# Mutating a minibinder against a Chloropicon lipid-recognition protein

The target is the MD-2-related lipid-recognition domain-containing protein from Chloropicon.

Target sequence: MARVAKTWARVLVLALGFLVAAQAQAAKWKYCDGEWEARIMNATVVPDRPRAGQEINVLIDGEIGRLVKGGELDLTVLFHKIPVHKEKDDLCDRLESCPANGAFTVNAKQKLPPLTLPGNHELKITAKDTEDKDLVCMVLDLNIKGPALALRWHKP

Starting binder sequence: NPEAAARARELGGILRQLEVNMDIAREKIRTSSGYDWRGMLEKLQRQYRNLKRAYDEAVAAAAQ

Computed backbone of the complex, before any changes:
Amino acid sequence: MARVAKTWARVLVLALGFLVAAQAQAAKWKYCDGEWEARIMNATVVPDRPRAGQEINVLIDGEIGRLVKGGELDLTVLFHKIPVHKEKDDLCDRLESCPANGAFTVNAKQKLPPLTLPGNHELKITAKDTEDKDLVCMVLDLNIKGPALALRWHKP
Amino acid sequence: NPEAAARARELGGILRQLEVNMDIAREKIRTSSGYDWRGMLEKLQRQYRNLKRAYDEAVAAAAQ
């Protein structure tokens, strides 16, 4: 009994040592100018300060007061107010449950390109239903960290 | 116009960073396989053109 208990205790300690998760923090966001049918409750980017080449997960929680069977999700990355990337997705590919009615979660995994510039970016997100009716437009702050020291040997 | 001059300086710094990144992508095209470094270079070139246009506008505004 005592020898088995010591073995399990060591195994549990090693297993728990790998539970360090990427930092998750509520992102700064706002609606675009206008009135929007979806109500956004929360937005999160994991990790909250990614590096170029790193995978990020964008999580957006909200509510919609009607059945939405599908649509289009339009993403524009802005850097110093200049569009530097655009992407169009099927809305249901990014919803955790589709069709949506009431509470919804957008869960978008994206890999940042390897040479993405560091600094403050804005992620503009526009969603429309299948009848091209606006659901939401929002802007999410995204802070991309500079390269590690080894990758900065080209810069003073 | 001090606002426009500050923006021109800001965009000029970004353009220089993009030039470095385009050079890195060109080297990666020569030395690497697997990742689409040609596609990455084309994306960087589009970003450069967009920011160069904004830079030229800011320079012109600063001269007024």

Every structure and outcome here is a computed prediction, and none has been tested by experiment.

## The target loop around Leu115

Problem: Does mutating the binder's alanine 25 to tyrosine weaken or strengthen its grip on the target?

Solution: It greatly weakens the predicted grip. Ala25, on helix 1, only grazes target Leu115. The tyrosine candidate cannot be placed on the target with confidence, so a lack of room for the ring is only an inference. The starting design remains the current lead.

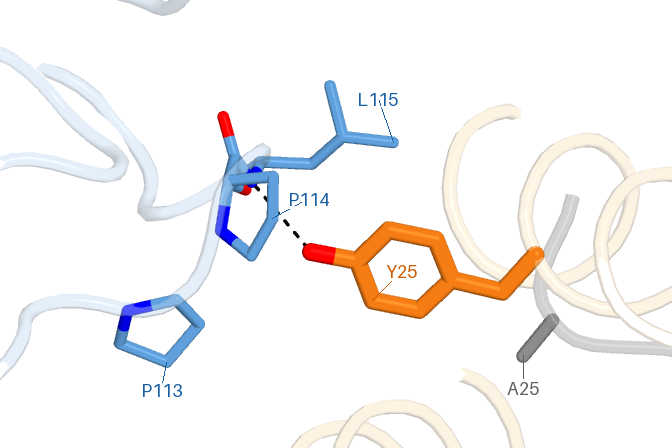
Alanine 25 to tyrosine, with the old side chain in gray, the new one in orange, and target Pro113, Pro114 and Leu115 in blue. Throughout, dashed lines are the polar contacts of just the one model drawn; the text follows the consensus of the predictions, so the two can differ.

Problem: Should alanine 25 to tryptophan go into an affinity-maturation round?

Solution: No, it is predicted to undermine binding severely. Again, alanine's light touch on target Leu115 gives way to a complex with no reliable arrangement. This suggests that the site cannot take a large ring, and alanine stays.

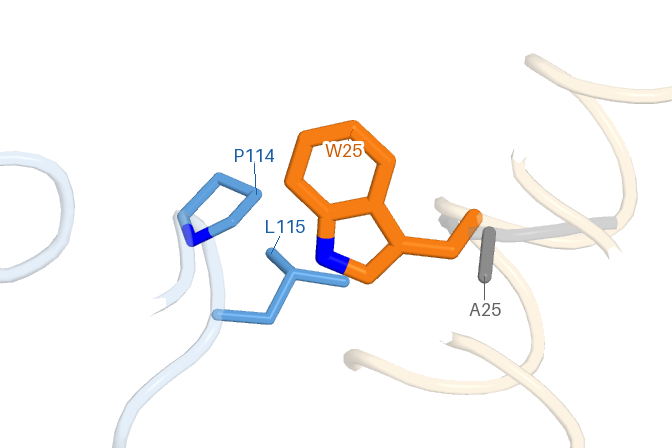
Alanine 25 to tryptophan, laid onto the earlier design's pose beside target Pro114 and Leu115.

Problem: Does a candidate with methionine 40 to glutamate and lysine 43 to arginine bind less well than the current lead?

Solution: No, it is predicted to bind better, and it becomes the current lead. Both positions lie on helix 2. Met40 rests against target Pro113, Pro114 and Leu115. Glu40 keeps the contacts with Pro114 and Leu115 and adds a hydrogen bond to the Leu115 backbone. Lys43 hydrogen-bonds to target His85, whereas Arg43 lies against target Pro113. The pair may anchor the loop while keeping it covered, but neither mutation can be credited alone.

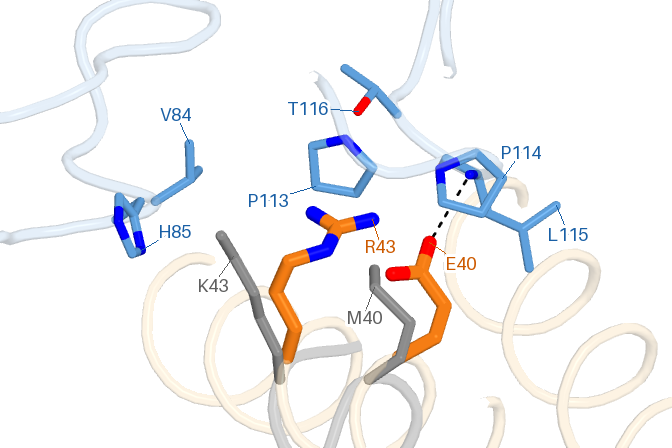
Methionine 40 to glutamate and lysine 43 to arginine, with target His85, Pro113, Pro114 and Leu115.

Problem: How would you characterise the effect of asparagine 21 to tryptophan together with leucine 44 to valine?

Solution: Neutral: modelled binding is about the same, and the pair is not kept. Asn21, on helix 1, touches target Leu115 and hydrogen-bonds to its backbone. Trp21 loses that bond but spreads across target Leu115, Thr116, Leu117, Pro118, Pro147 and Trp153. On helix 2, Val44 meets Leu115 as leucine does. The binder shifts, bringing its Leu11 onto target Ile82 and taking its Ile24 off Leu115. These gains and losses may cancel.

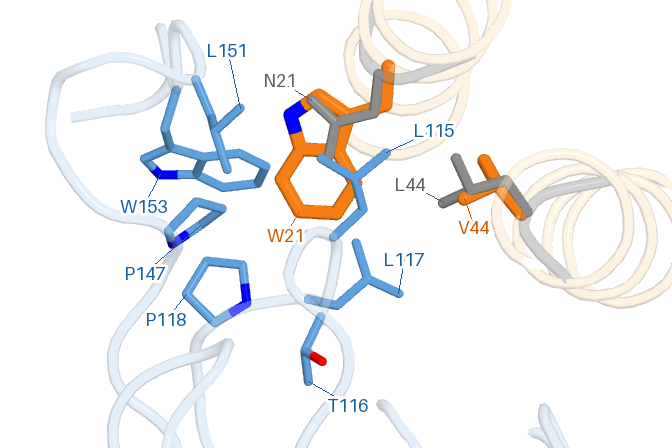
Asparagine 21 to tryptophan and leucine 44 to valine, with the old binder laid onto the new pose near target Leu115, Leu117, Pro118 and Trp153.

## The target stretch from Phe79 to Val84

Problem: Weaker or stronger: the binder with leucine 51 to phenylalanine?

Solution: Stronger, by prediction, and this candidate becomes the current lead. Leu51, on helix 2, reaches only target Ile82, while Phe51 also meets target Phe79 and Val84. These strand residues offer a hydrophobic surface that the broader ring probably covers more fully. Because the mutation comes alone, the gain belongs to it.

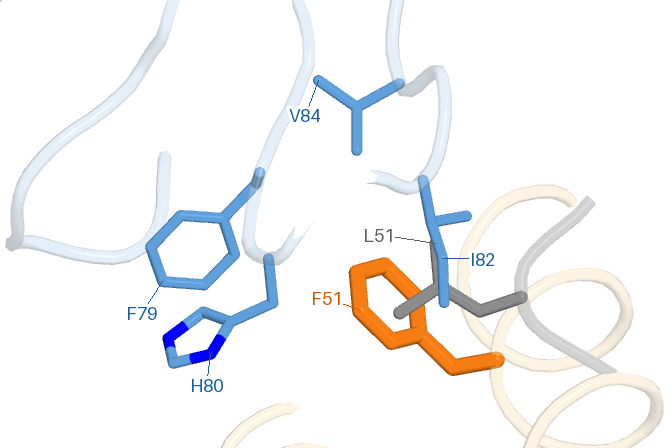
Leucine 51 to phenylalanine, with target Phe79, His80, Ile82 and Val84.

Problem: Does alanine 54 to arginine loosen or tighten the binder's hold?

Solution: Neither, the computed hold is essentially unchanged, so alanine stays. Arg54 preserves alanine's contact from helix 2 to target Ile82 and adds a hydrogen bond to the backbone of target His80. Binder Asn50 also settles against Ile82. However, binder Glu10 loses its hydrogen bond to His80, and Phe51 trades target Val84 for His80. A new bond need not bring a net gain when other contacts rearrange.

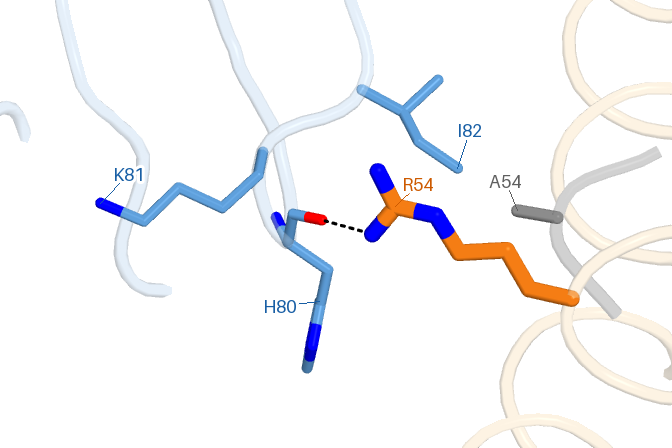
Alanine 54 to arginine, with target His80, Lys81 and Ile82.

Problem: Do arginine 7 to glutamate and leucine 11 to phenylalanine belong in an affinity-maturation round?

Solution: They are optional, as predicted binding seems unaffected, and the current lead stands. On helix 1, Arg7 hydrogen-bonds to the backbone of target His80, while Glu7 makes no lasting contact. Phe11 leans on His80, where Leu11 has no stable partner. The ring may make up for the lost bond, or both may matter little.

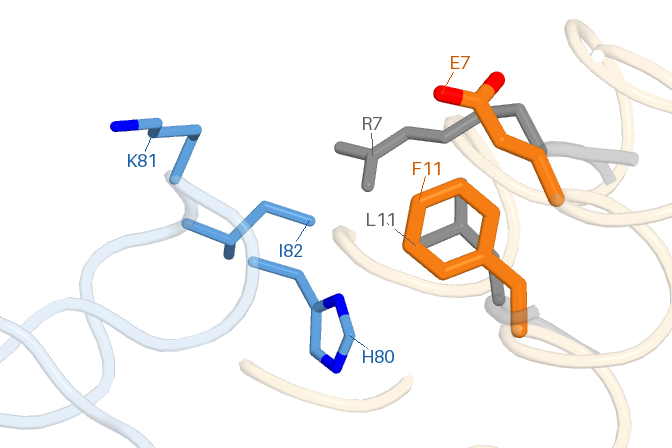
Arginine 7 to glutamate and leucine 11 to phenylalanine, with target His80, Lys81 and Ile82.

Problem: With arginine 7 to serine and phenylalanine 51 to arginine, does the candidate bind less well than the current lead?

Solution: Yes, far less well in the prediction, and it is dropped. Ser7 gives up the bond to the target His80 backbone. Arg51 still touches target Phe79 and Ile82, and even hydrogen-bonds to the Phe79 backbone, but it loses Val84. Binder Ile14 also comes off Phe79. A charge on this hydrophobic patch is the likelier cause, since the previous candidate tolerates losing Arg7, though the mutations are not tested separately.

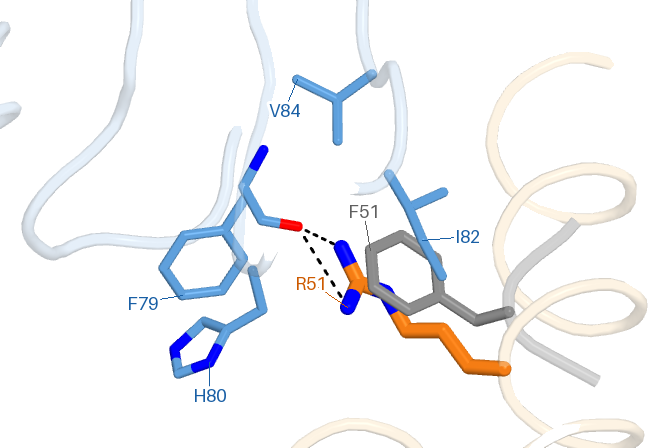
Phenylalanine 51 to arginine, with target Phe79, His80, Ile82 and Val84.

## Across the target's His80 and Leu115 regions

Problem: What is the effect on binding of arginine 7 to glutamate with arginine 43 to methionine?

Solution: Neutral: predicted binding hardly moves, and neither mutation is kept. Glu7 again lacks the bond to the target His80 backbone, while Met43 lies against target Pro113 as Arg43 does. The Arg7 bond therefore looks dispensable, and position 43 may work mainly through the nonpolar length of its side chain.

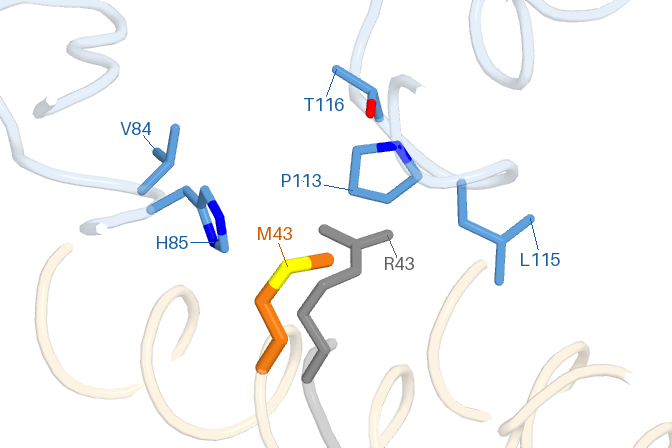
Arginine 43 to methionine, with target Val84, His85, Pro113 and Leu115.

Problem: Is the binder weaker or stronger with alanine 25 to phenylalanine?

Solution: Much weaker, as modelled, so alanine stays. Phe25 presses on target Pro114 and Leu115, where alanine merely brushes Leu115. But binder Trp37 and Glu40 both lose their packing against Leu115, and the Glu40 hydrogen bond to its backbone disappears. The ring appears to crowd out useful neighbours, which would also fit the tyrosine and tryptophan results.

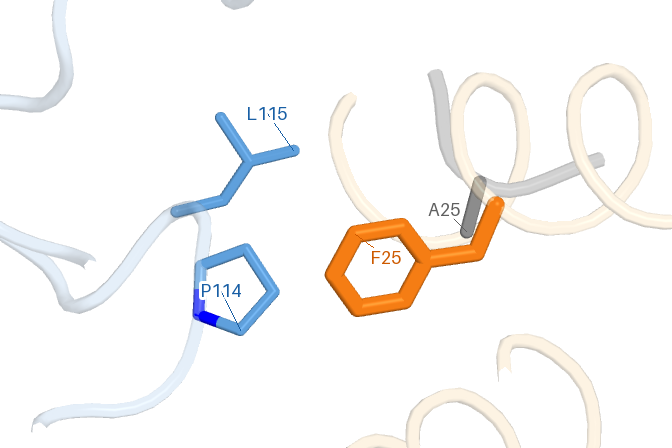
Alanine 25 to phenylalanine, with target Pro114 and Leu115.

Problem: Would you expect glutamate 10 to glutamine with asparagine 50 to methionine to weaken or strengthen the grip?

Solution: Neither, the predicted grip is much the same, and the current lead stands. On helix 1, Gln10 touches and hydrogen-bonds to target His80 just as Glu10 does, suggesting that the charge is unnecessary. On helix 2, Asn50 only skims target Ile82 and Pro83, whereas Met50 rests on Ile82, to no evident advantage.

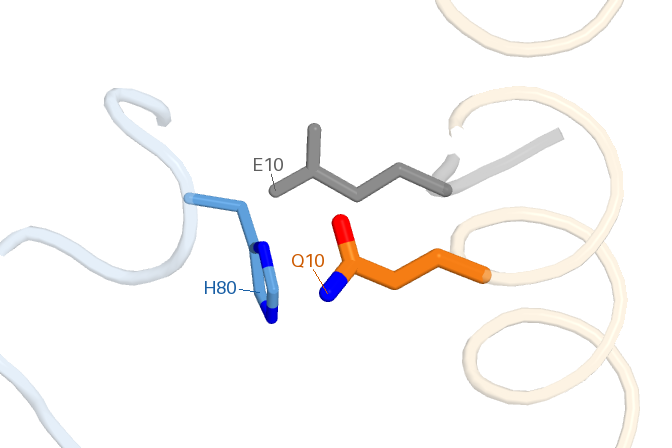
Glutamate 10 to glutamine, with target His80.

Problem: Should glutamine 47 to leucine and tyrosine 55 to histidine go forward for affinity maturation?

Solution: Yes, they are predicted to boost binding, and this candidate becomes the current lead. Gln47, on helix 2, touches target Val84 and hydrogen-bonds to its backbone, while Leu47 keeps only the packing. Further along the helix, neither Tyr55 nor His55 holds a target contact. Binder Gln17 also loses target Leu117. Leucine may suit the nonpolar valine better, but the contacts alone do not explain the gain, and an indirect contribution from His55 remains possible.

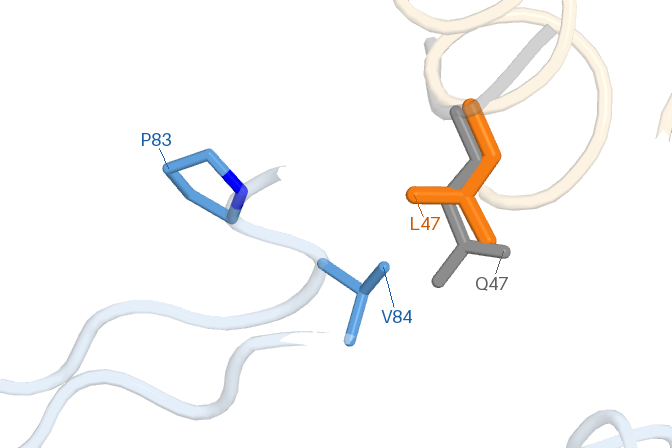
Glutamine 47 to leucine, with target Pro83 and Val84.

## The target's Pro113 and Pro114, and the interface rim

Problem: Does the candidate with valine 20 to phenylalanine and glutamate 40 to phenylalanine bind less well than the current lead?

Solution: Yes, its computed binding is far poorer, and it is set aside. Val20, on helix 1, grazes target His154, while Phe20 finds no stable partner. Phe40 covers target Pro113, Pro114 and Leu115 but cannot make glutamate's hydrogen bond. Binder Arg43 loses Pro113 and Leu44 loses Leu115, although Gln17 regains target Leu117. Disruption around position 40 is a plausible cause, but Phe20 may share the blame.

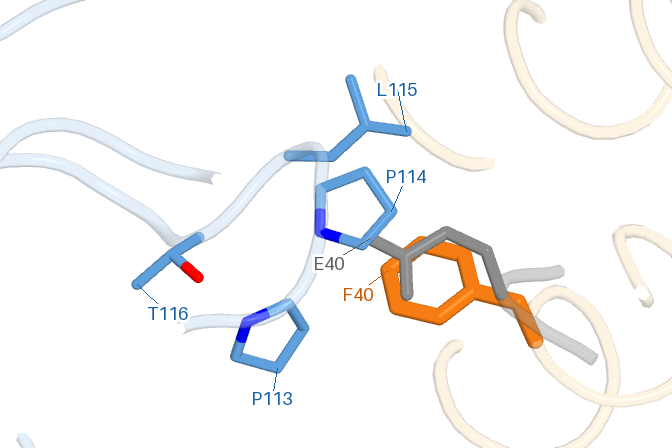
Glutamate 40 to phenylalanine, with target Pro113, Pro114, Leu115 and Thr116.

Problem: How would you describe the effect of arginine 16 to glutamine with valine 20 to alanine?

Solution: Neutral: binding is expected to stay about level, and the pair is not kept. Neither Arg16 nor Gln16 engages the target consistently, and Ala20 gives up only a faint touch on target His154. These helix 1 positions seem peripheral.

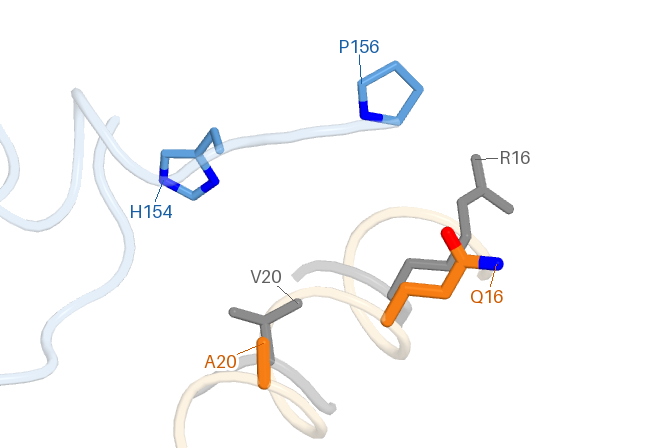
Valine 20 to alanine and arginine 16 to glutamine, with target His154 and Pro156.

Problem: Weaker or stronger: the binder with glutamate 40 to lysine?

Solution: Far weaker, by prediction, so glutamate stays. Lys40 hydrogen-bonds to the backbone of target Pro114 instead of Leu115, and no longer packs against either. Binder Arg43 loses target Pro113, Leu44 loses target Leu115, and Glu10 loses its bond to target His80. Glutamate accepts hydrogen bonds whereas lysine donates them, so satisfying lysine may seat the loop less snugly.

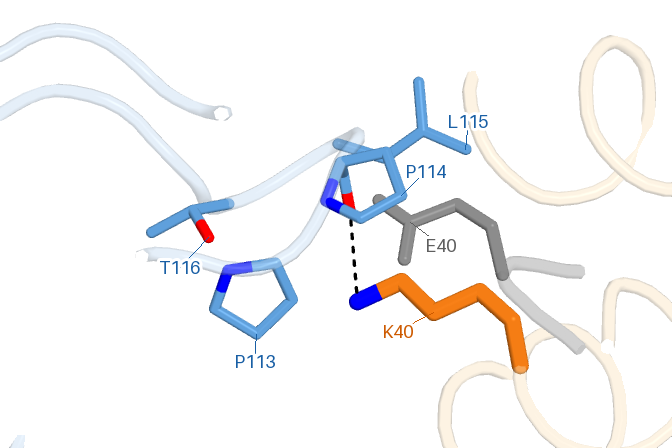
Glutamate 40 to lysine, with target Pro113, Pro114, Leu115 and Thr116.

Problem: Do glycine 13 to proline and arginine 43 to methionine weaken or strengthen the binder's grip?

Solution: Neither, the modelled grip is essentially unchanged, and the current lead stands. Position 13, on helix 1, has no lasting target contact with either residue, and Met43 again preserves the packing on target Pro113. Binder Gln17 regains target Leu117, while Ala54 loses target Ile82. Proline often distorts a helix, but no net penalty appears here.

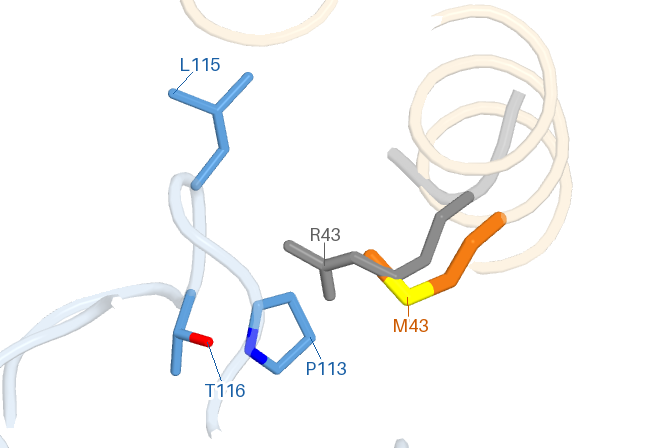
Arginine 43 to methionine, with target Pro113, Leu115 and Thr116.

## The whole interface

The best design overall carries methionine 40 to glutamate, lysine 43 to arginine, glutamine 47 to leucine, leucine 51 to phenylalanine and tyrosine 55 to histidine. It is predicted to bind far better than the start, with a confidently modelled interface.

Final binder sequence: NPEAAARARELGGILRQLEVNMDIAREKIRTSSGYDWRGELERLQRLYRNFKRAHDEAVAAAAQ

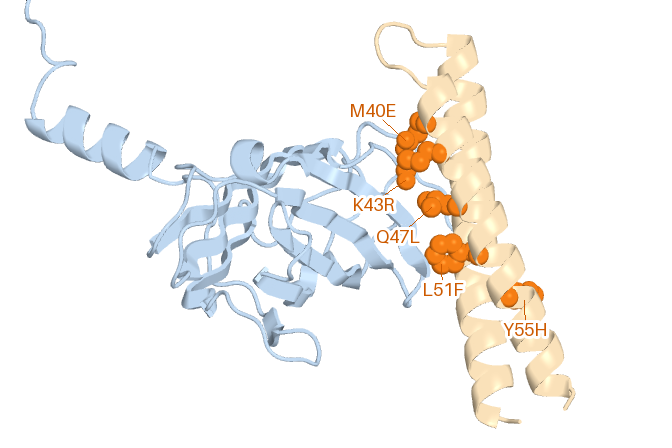
The final complex, with the target in pale blue, the binder in pale orange and the side chains that differ from the start as orange spheres.

The predictions favor hydrophobic cover for target Phe79, Ile82 and Val84. Phenylalanine at binder position 51 is the clearest gain, supported by Ile14, Leu47 and Ala54.

At the target loop from Pro113 to Leu117, they favor glutamate at binder position 40, which both packs and hydrogen-bonds to the backbone, a small alanine at 25, and a long side chain such as arginine or methionine at 43. Binder Leu18, Asn21, Ile24, Tyr35, Trp37 and Leu44 complete this surface. Binder positions 7 and 10, facing target His80, appear more forgiving.

The changes to avoid, on these predictions, are an aromatic ring at 25 and lysine at 40, and probably phenylalanine at 40 and arginine at 51, each seen only alongside another mutation. Judge any new contact together with the contacts it displaces.